# Fitting a minibinder to an MpsC domain protein

The binder covers a mostly helical surface of the Na+-translocating membrane potential-generating system MpsC domain-containing protein from Pseudobacteroides. Aromatic and aliphatic side chains lie there among polar and charged ones.

Target sequence: MIKRQIEAKISDAVSKFETEVYGKGPKSIRTIISQDLIIIRTGNIISLAQRKIAENIEGIKQIKEFKVTQFEATKDYLKDLVIKIVNCDVISSHYETSTKTGENLIILAMRENIEEKFIVR

Starting 71-residue minibinder: SVRDEARRQVDIGERLLRNSEGPDADYLRNALNILRQMIELEDDEAEIKGPLYVARELVRRIREAQEEALQ

The predicted pose of the binder on its target:
Amino acid sequence: MIKRQIEAKISDAVSKFETEVYGKGPKSIRTIISQDLIIIRTGNIISLAQRKIAENIEGIKQIKEFKVTQFEATKDYLKDLVIKIVNCDVISSHYETSTKTGENLIILAMRENIEEKFIVR
Amino acid sequence: SVRDEARRQVDIGERLLRNSEGPDADYLRNALNILRQMIELEDDEAEIKGPLYVARELVRRIREAQEEALQ
């Protein structure tokens, strides 16, 4: 299975998870495998409530803290999902979010070089 | 409804927080603050499902930790 096929499989699984859990999948999703990193970038529509809450700096902080909380509450499931697809353990996970654009960035550091695993026979 | 379930979850979580400390309690406090606001402000109930899931998961974790401490 080539790298682009694995990247697409991860994106599809993440989108399905978000649809099942949150009732709505991301507007956009892209997964990139680079060496031992799996980078998952999602773009979501910012909801009416989120826009209203984020009208001031305190609300922006609350939304960012919630996005971190949401990642922490779901990260083990996300890790397991990826582990099953690439057959490799996750060493660490990293998360960043932009309340202005609705973008989320998830970086999984894997135990081995995933890029070589699926490009090389 | 999802909004009614979310109101009940806020009540459950606030009660639990009265006797809870630590990072998961801090996460739950944040999640409930957002969930409470979304219950009032969000016109699409589907958008409440995510915050509701997060609050439920954190309550479960805190309760499991409390049960382990009693053993």

The binder meets this surface with helices 2 and 3 and the loop between them. All structures and binding outcomes here are computational estimates, and none has been measured. Each variant is made from, and compared with, the current lead, which is initially the starting design.

## p.Gln9Glu + p.Ile34Tyr

Problem: Gln9 in binder helix 1 has no stable target contact, while Ile34 in helix 2 rests against target Gln62 and Phe66. What do glutamate and tyrosine do here?

Solution: Predicted binding is improved, and this variant becomes the current lead. Tyr34 hydrogen-bonds to target Gln50 and lies against Ile63 and Phe66. Binder Leu41 gains target Ile53, while binder Asn30 and Asn33 lose hydrogen bonds to the target's Phe66 backbone and Gln62, respectively. Tyrosine's ring and hydroxyl plausibly suit this partly polar patch, although the two edits are not tested separately.

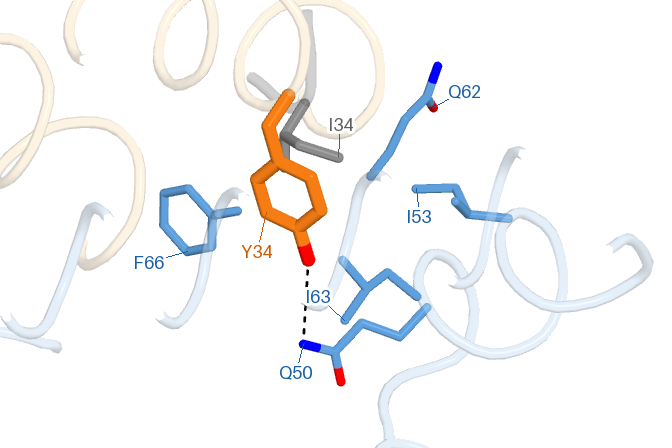
The p.Ile34Tyr edit, with the old side chain gray, the new one orange, and target Gln50, Ile53, Gln62, Ile63 and Phe66 blue. These views use one predicted model apiece and draw its polar contacts as dashes; the text goes by what most predictions agree on, which may be fewer bonds.

## p.Pro23Arg

Problem: Pro23, early in binder helix 2, makes no lasting target contact. Does arginine change anything?

Solution: Predicted binding is essentially unchanged, and the lead keeps proline. Arginine finds no steady partner either, probably because the position lies outside the interface.

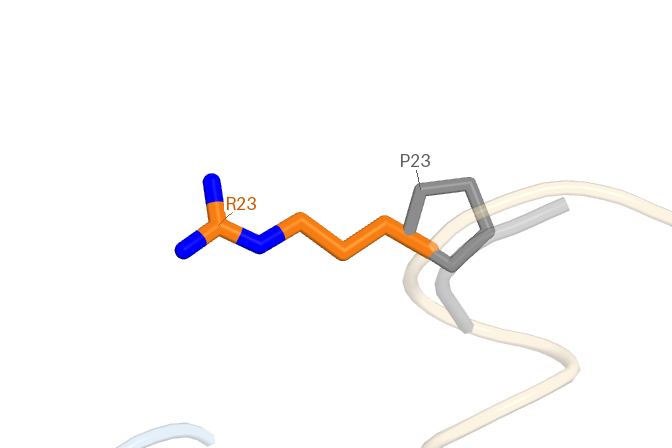
The p.Pro23Arg edit, with no target residue near enough to draw.

## p.Tyr34Val

Problem: Binder Tyr34 hydrogen-bonds to target Gln50 and contacts Ile63 and Phe66. How does valine compare?

Solution: Predicted affinity falls sharply, so tyrosine stays. Val34 touches target Gln62, Ile63 and Phe66, but the Gln50 bond disappears and binder Leu41 loses target Ile53. A small hydrophobic group apparently cannot replace tyrosine's reach and hydroxyl.

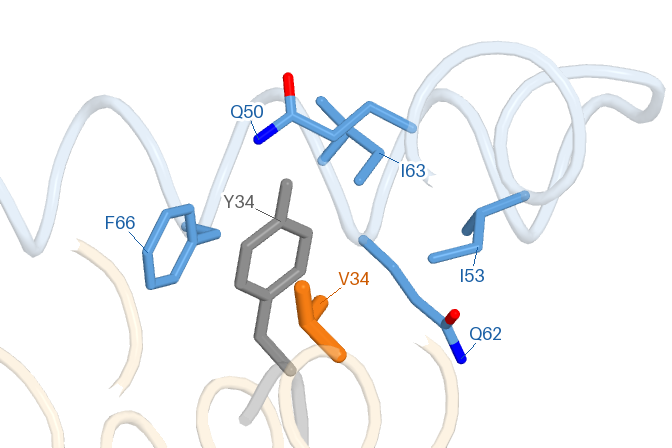
The p.Tyr34Val edit among target Gln50, Ile53, Gln62, Ile63 and Phe66.

## p.Met38Val

Problem: Met38 in binder helix 2 sits against target Ala49. What follows from shortening it to valine?

Solution: The edit is computed to be favorable and joins the current lead. Val38 only grazes Ala49, but binder Tyr34 now contacts target Ile53. The smaller side chain may let its neighbor settle against the target.

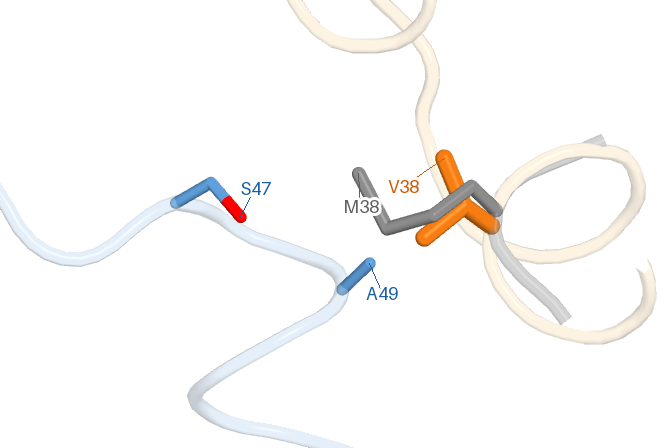
The p.Met38Val edit beside target Ser47 and Ala49.

## p.Arg61Val

Problem: Arg61 in binder helix 3 hydrogen-bonds to the backbone of target Glu72 and Ala73 and leans on Ala73. How does valine fare?

Solution: Predicted binding is greatly reduced, and arginine is retained. Val61 has no stable target contact, though binder Glu47 adds contact with target Lys24. The likely cost is arginine's long reach to backbone carbonyls, to which valine's side chain cannot bond.

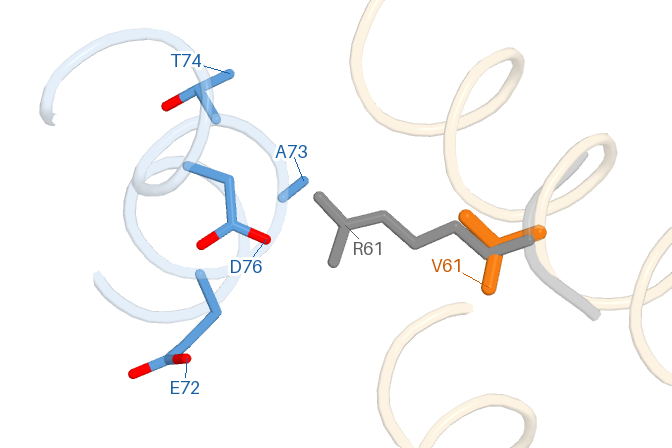
The p.Arg61Val edit near target Glu72, Ala73, Thr74 and Asp76.

## p.Gly50Asp

Problem: Gly50 in binder helix 3 just brushes target Tyr22. What happens with aspartate?

Solution: The edit is predicted to be strongly deleterious and is dropped. The variant cannot be placed reliably on the target, so its contacts are unknown. A charged side chain may not fit where glycine allows close approach.

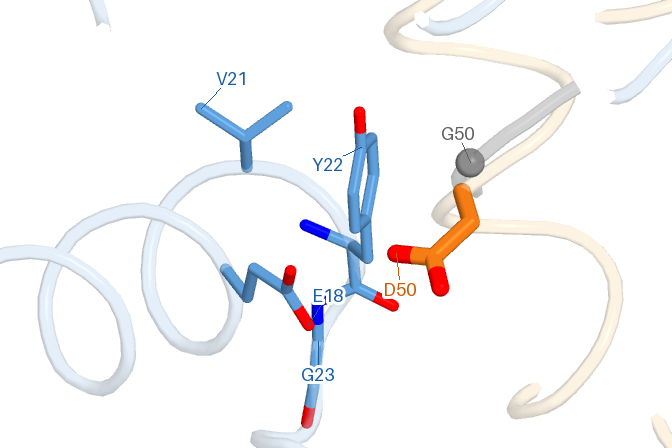
The p.Gly50Asp edit, overlaid on the lead's pose, near target Glu18, Val21, Tyr22 and Gly23.

## p.Gln37Pro + p.Leu41Gln

Problem: In binder helix 2, Gln37 contacts target Ile53 and hydrogen-bonds to Gln62, while Leu41 covers target Ala49, Lys52 and Ile53. What do proline and glutamine bring?

Solution: Predicted affinity falls steeply, and neither edit is kept. No dependable bound arrangement emerges. Proline could distort the helix and glutamine could weaken a hydrophobic contact, but their effects cannot be separated.

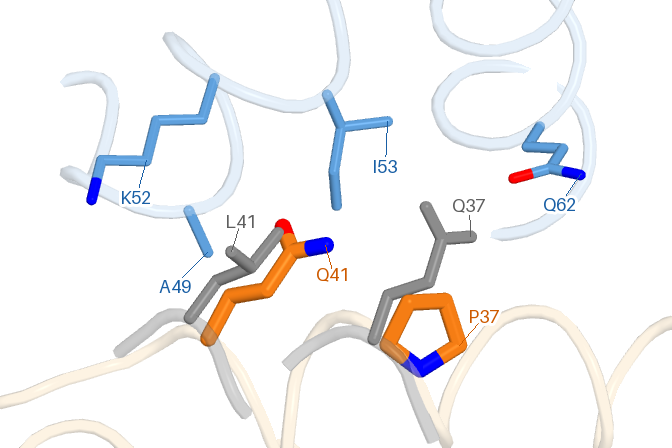
The p.Gln37Pro + p.Leu41Gln edits, overlaid on the lead's pose, with target Ala49, Lys52, Ile53 and Gln62.

## p.Tyr27Asp

Problem: Tyr27 in binder helix 2 lies across target Thr69 and Glu72. What is the effect of aspartate?

Solution: It is computed to be highly unfavorable, so Tyr27 remains. The binder's placement becomes uncertain. Aspartate removes the ring's broad surface and would probably put negative charge near target Glu72.

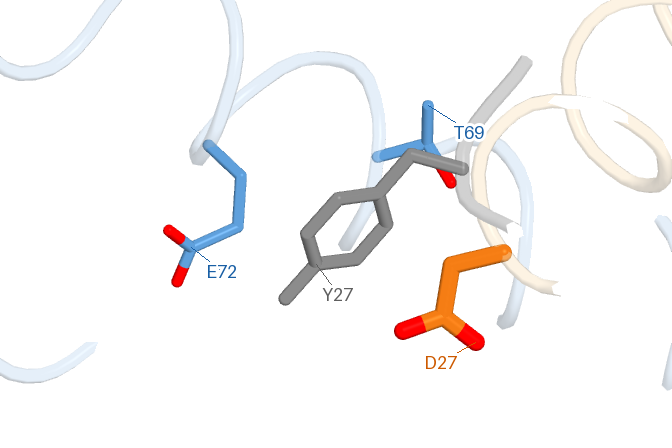
The p.Tyr27Asp edit, superimposed on the lead's pose, beside target Thr69 and Glu72.

## p.Tyr27Phe + p.Tyr34Val

Problem: Binder Tyr27 contacts target Thr69 and Glu72, and binder Tyr34 engages target Gln50, Ile53 and Phe66. What if they become phenylalanine and valine?

Solution: Predicted binding is much reduced, and the lead stands. No trustworthy complex is obtained. Val34 alone is costly in an earlier lead and could explain this result, leaving the effect of Phe27 unknown.

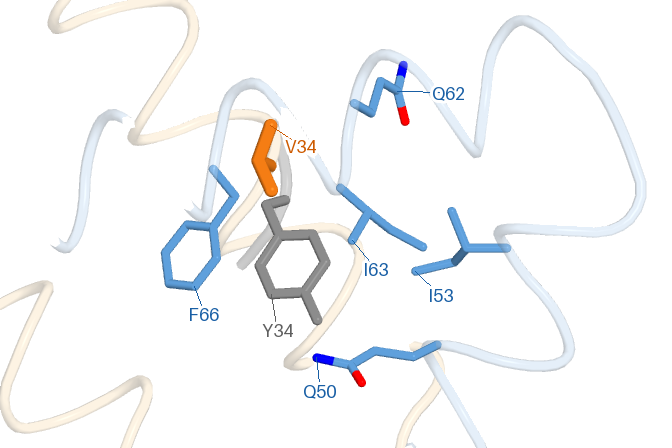
The p.Tyr34Val edit, overlaid on the lead's pose, with target Gln50, Ile53 and Phe66 among its neighbors.

## p.Glu42Ile + p.Lys49Glu

Problem: Binder loop residue Glu42 hydrogen-bonds to target Ser47 and touches Ala49, while Lys49 in binder helix 3 rests on target Tyr22. How do isoleucine and a charge reversal fare?

Solution: The pair is predicted to be severely deleterious and is discarded. The binding geometry is unresolved. Losing the Ser47 bond, losing lysine's contact with the aromatic ring, or both might be responsible.

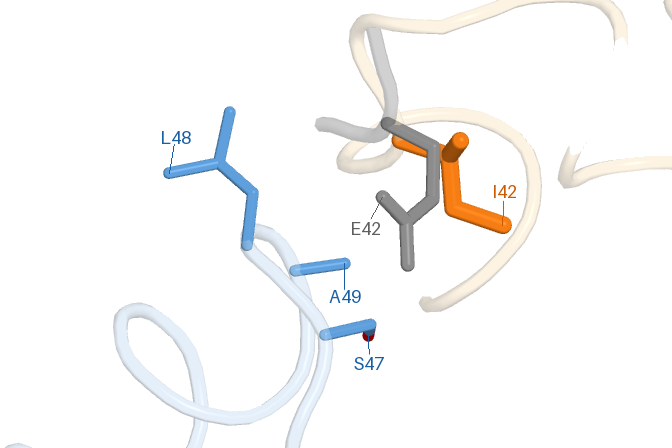
The p.Glu42Ile edit, superimposed on the lead's pose, beside target Ser47, Leu48 and Ala49.

## p.Asn30His

Problem: In the current lead, Asn30 of helix 2 only skims target Glu65 and Thr69. What does histidine do?

Solution: The edit is predicted to be neutral and is not adopted. His30 contacts and hydrogen-bonds to target Glu65. An exposed bond may gain little over bonding to water.

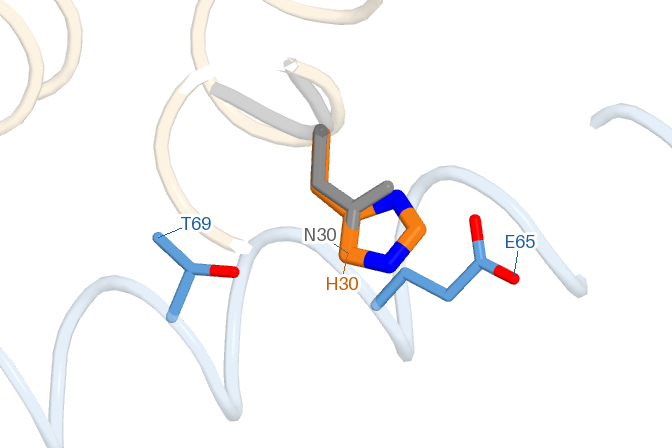
The p.Asn30His edit near target Glu65 and Thr69.

## p.Ala31Asp + p.Leu41Ala

Problem: In binder helix 2, Ala31 lightly touches target Phe66 and Thr69, and Leu41 spans target Ala49, Lys52 and Ile53. What results from aspartate and alanine?

Solution: Predicted affinity falls markedly, and both edits are rejected. Asp31 remains in marginal contact, and Ala41 keeps only target Ala49. Binder Asp44, Ala46 and Glu47 gain contacts with target Lys24, including a salt bridge from Asp44, but binder Lys49 and Val54 lose target Tyr22 and Phe66, respectively. Lost hydrophobic coverage or charge beside Phe66 could be the cause.

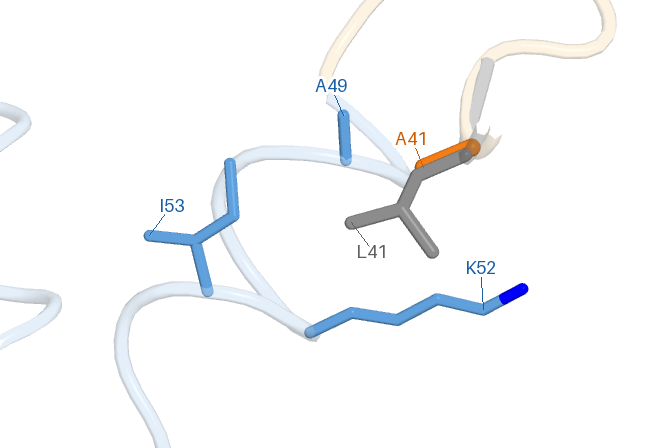
The p.Leu41Ala edit facing target Ala49, Lys52 and Ile53.

## p.Leu41Trp + p.Tyr53Leu

Problem: Binder Leu41 meets target Ala49, Lys52 and Ile53, while Tyr53 in binder helix 3 meets target Val21 and Thr74. How do tryptophan and leucine compare?

Solution: Together they are computed to be very unfavorable, leaving the lead as it is. Trp41 misses target Ile53, and Leu53 misses target Thr74. Target Tyr22 gains a backbone hydrogen bond with binder Gly50 but loses binder Lys49. Either replacement may fit its patch less well.

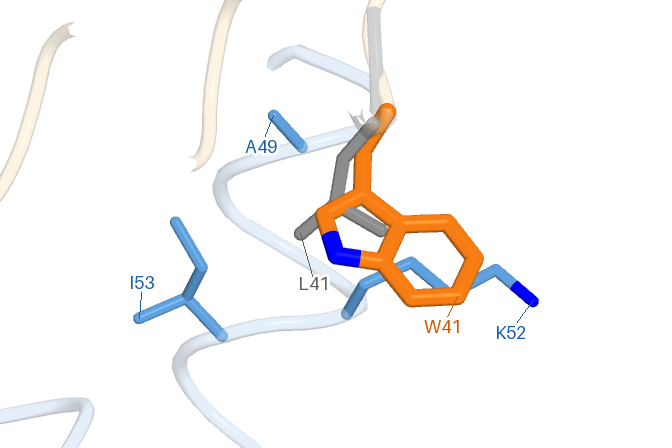
The p.Leu41Trp edit facing target Ala49, Lys52 and Ile53.

## p.Glu21Ser + p.Tyr34Ile

Problem: Binder loop residue Glu21 has no steady target partner, whereas Tyr34 bonds to target Gln50 and contacts Ile53 and Phe66. What about serine and a return to isoleucine?

Solution: Predicted binding is heavily reduced, and neither edit carries forward. The variant's position on the target is unclear. Losing tyrosine is the likelier cause, given the Val34 result, though Ser21 may contribute.

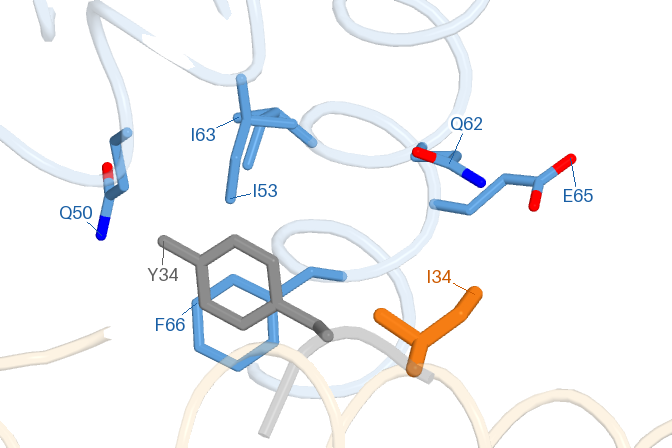
The p.Tyr34Ile edit among target Gln50, Ile53, Gln62, Ile63, Glu65 and Phe66.

## p.Asp43Glu

Problem: Binder loop residue Asp43 lies against target Leu48. Does lengthening it to glutamate matter?

Solution: Predicted binding is about unchanged, and Asp43 stays. Glu43 keeps the same charge and target contact, which probably explains the tolerance.

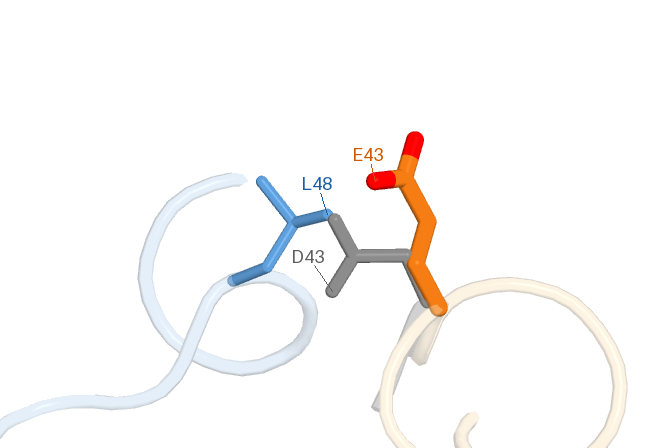
The p.Asp43Glu edit beside target Leu48.

## p.Ala46Gly

Problem: Ala46, early in binder helix 3, makes glancing contact with target Tyr22. What does removing its methyl group do?

Solution: Predicted affinity falls a long way, so alanine is kept. No reliable binding mode is found. So slight a contact hardly explains this, but glycine may destabilize the helix.

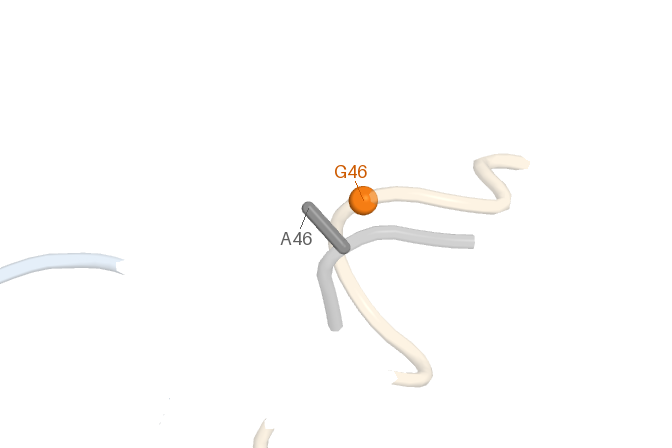
The p.Ala46Gly edit, overlaid on the lead's pose, with no target residue near enough to draw.

## p.Gln37Tyr + p.Glu42Tyr

Problem: Binder Gln37 hydrogen-bonds to target Gln62 and touches Ile53, while binder Glu42 hydrogen-bonds to target Ser47 and touches Ala49. What happens with tyrosine at both?

Solution: The combination is predicted to be strongly deleterious and is set aside. The tyrosines still touch target Ile53 and Ala49, but both hydrogen bonds vanish. Their loss is a plausible cause, though neither edit is isolated.

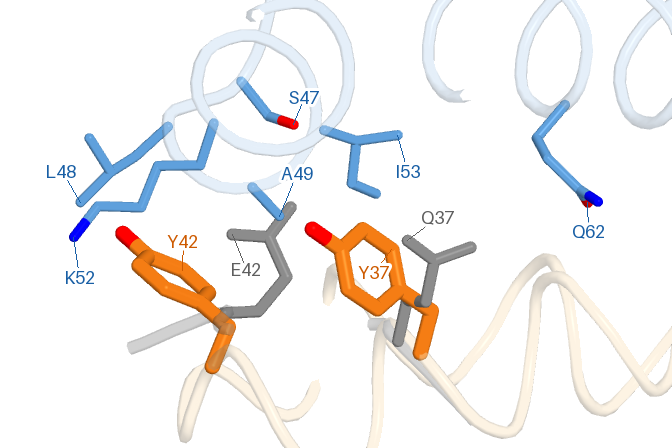
The p.Gln37Tyr + p.Glu42Tyr edits with target Ser47, Leu48, Ala49, Lys52, Ile53 and Gln62.

## The final design

The best design carries p.Gln9Glu + p.Ile34Tyr + p.Met38Val. Its predicted binding is greatly improved over the start, and its interface is modelled with confidence.

Final sequence: SVRDEARREVDIGERLLRNSEGPDADYLRNALNYLRQVIELEDDEAEIKGPLYVARELVRRIREAQEEALQ

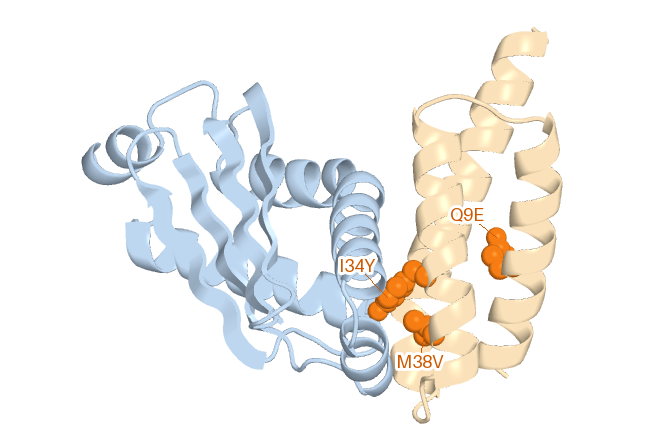
The final complex, with the target pale blue, the binder pale orange, and side chains that differ from the start as orange spheres.

## What this target wants from a binder

On binder helix 2, the predictions favor Tyr34, whose ring meets target Ile53 and Phe66 while it hydrogen-bonds to Gln50, with compact Val38 nearby. They also favor Tyr27 over aspartate against target Thr69 and Glu72. Paired edits suggest, less firmly, keeping aliphatic Leu41 and the hydrogen-bonding Gln37 and loop Glu42.

On binder helix 3, they favor Arg61 reaching the target backbone, tiny Gly50 and helix-friendly Ala46. Binder Glu47 forms a salt bridge with target Lys24, and binder Lys49, Pro51, Tyr53, Val54 and Leu58 supply further contact surface, though none of these is tested alone.

The edits tried at binder positions 23, 30 and 43 make little predicted difference. The predictions argue against shrinking Tyr34 or Arg61, placing aspartate at 27 or 50, introducing glycine at 46 or, more tentatively, proline at 37, and trading established hydrogen bonds for bulk.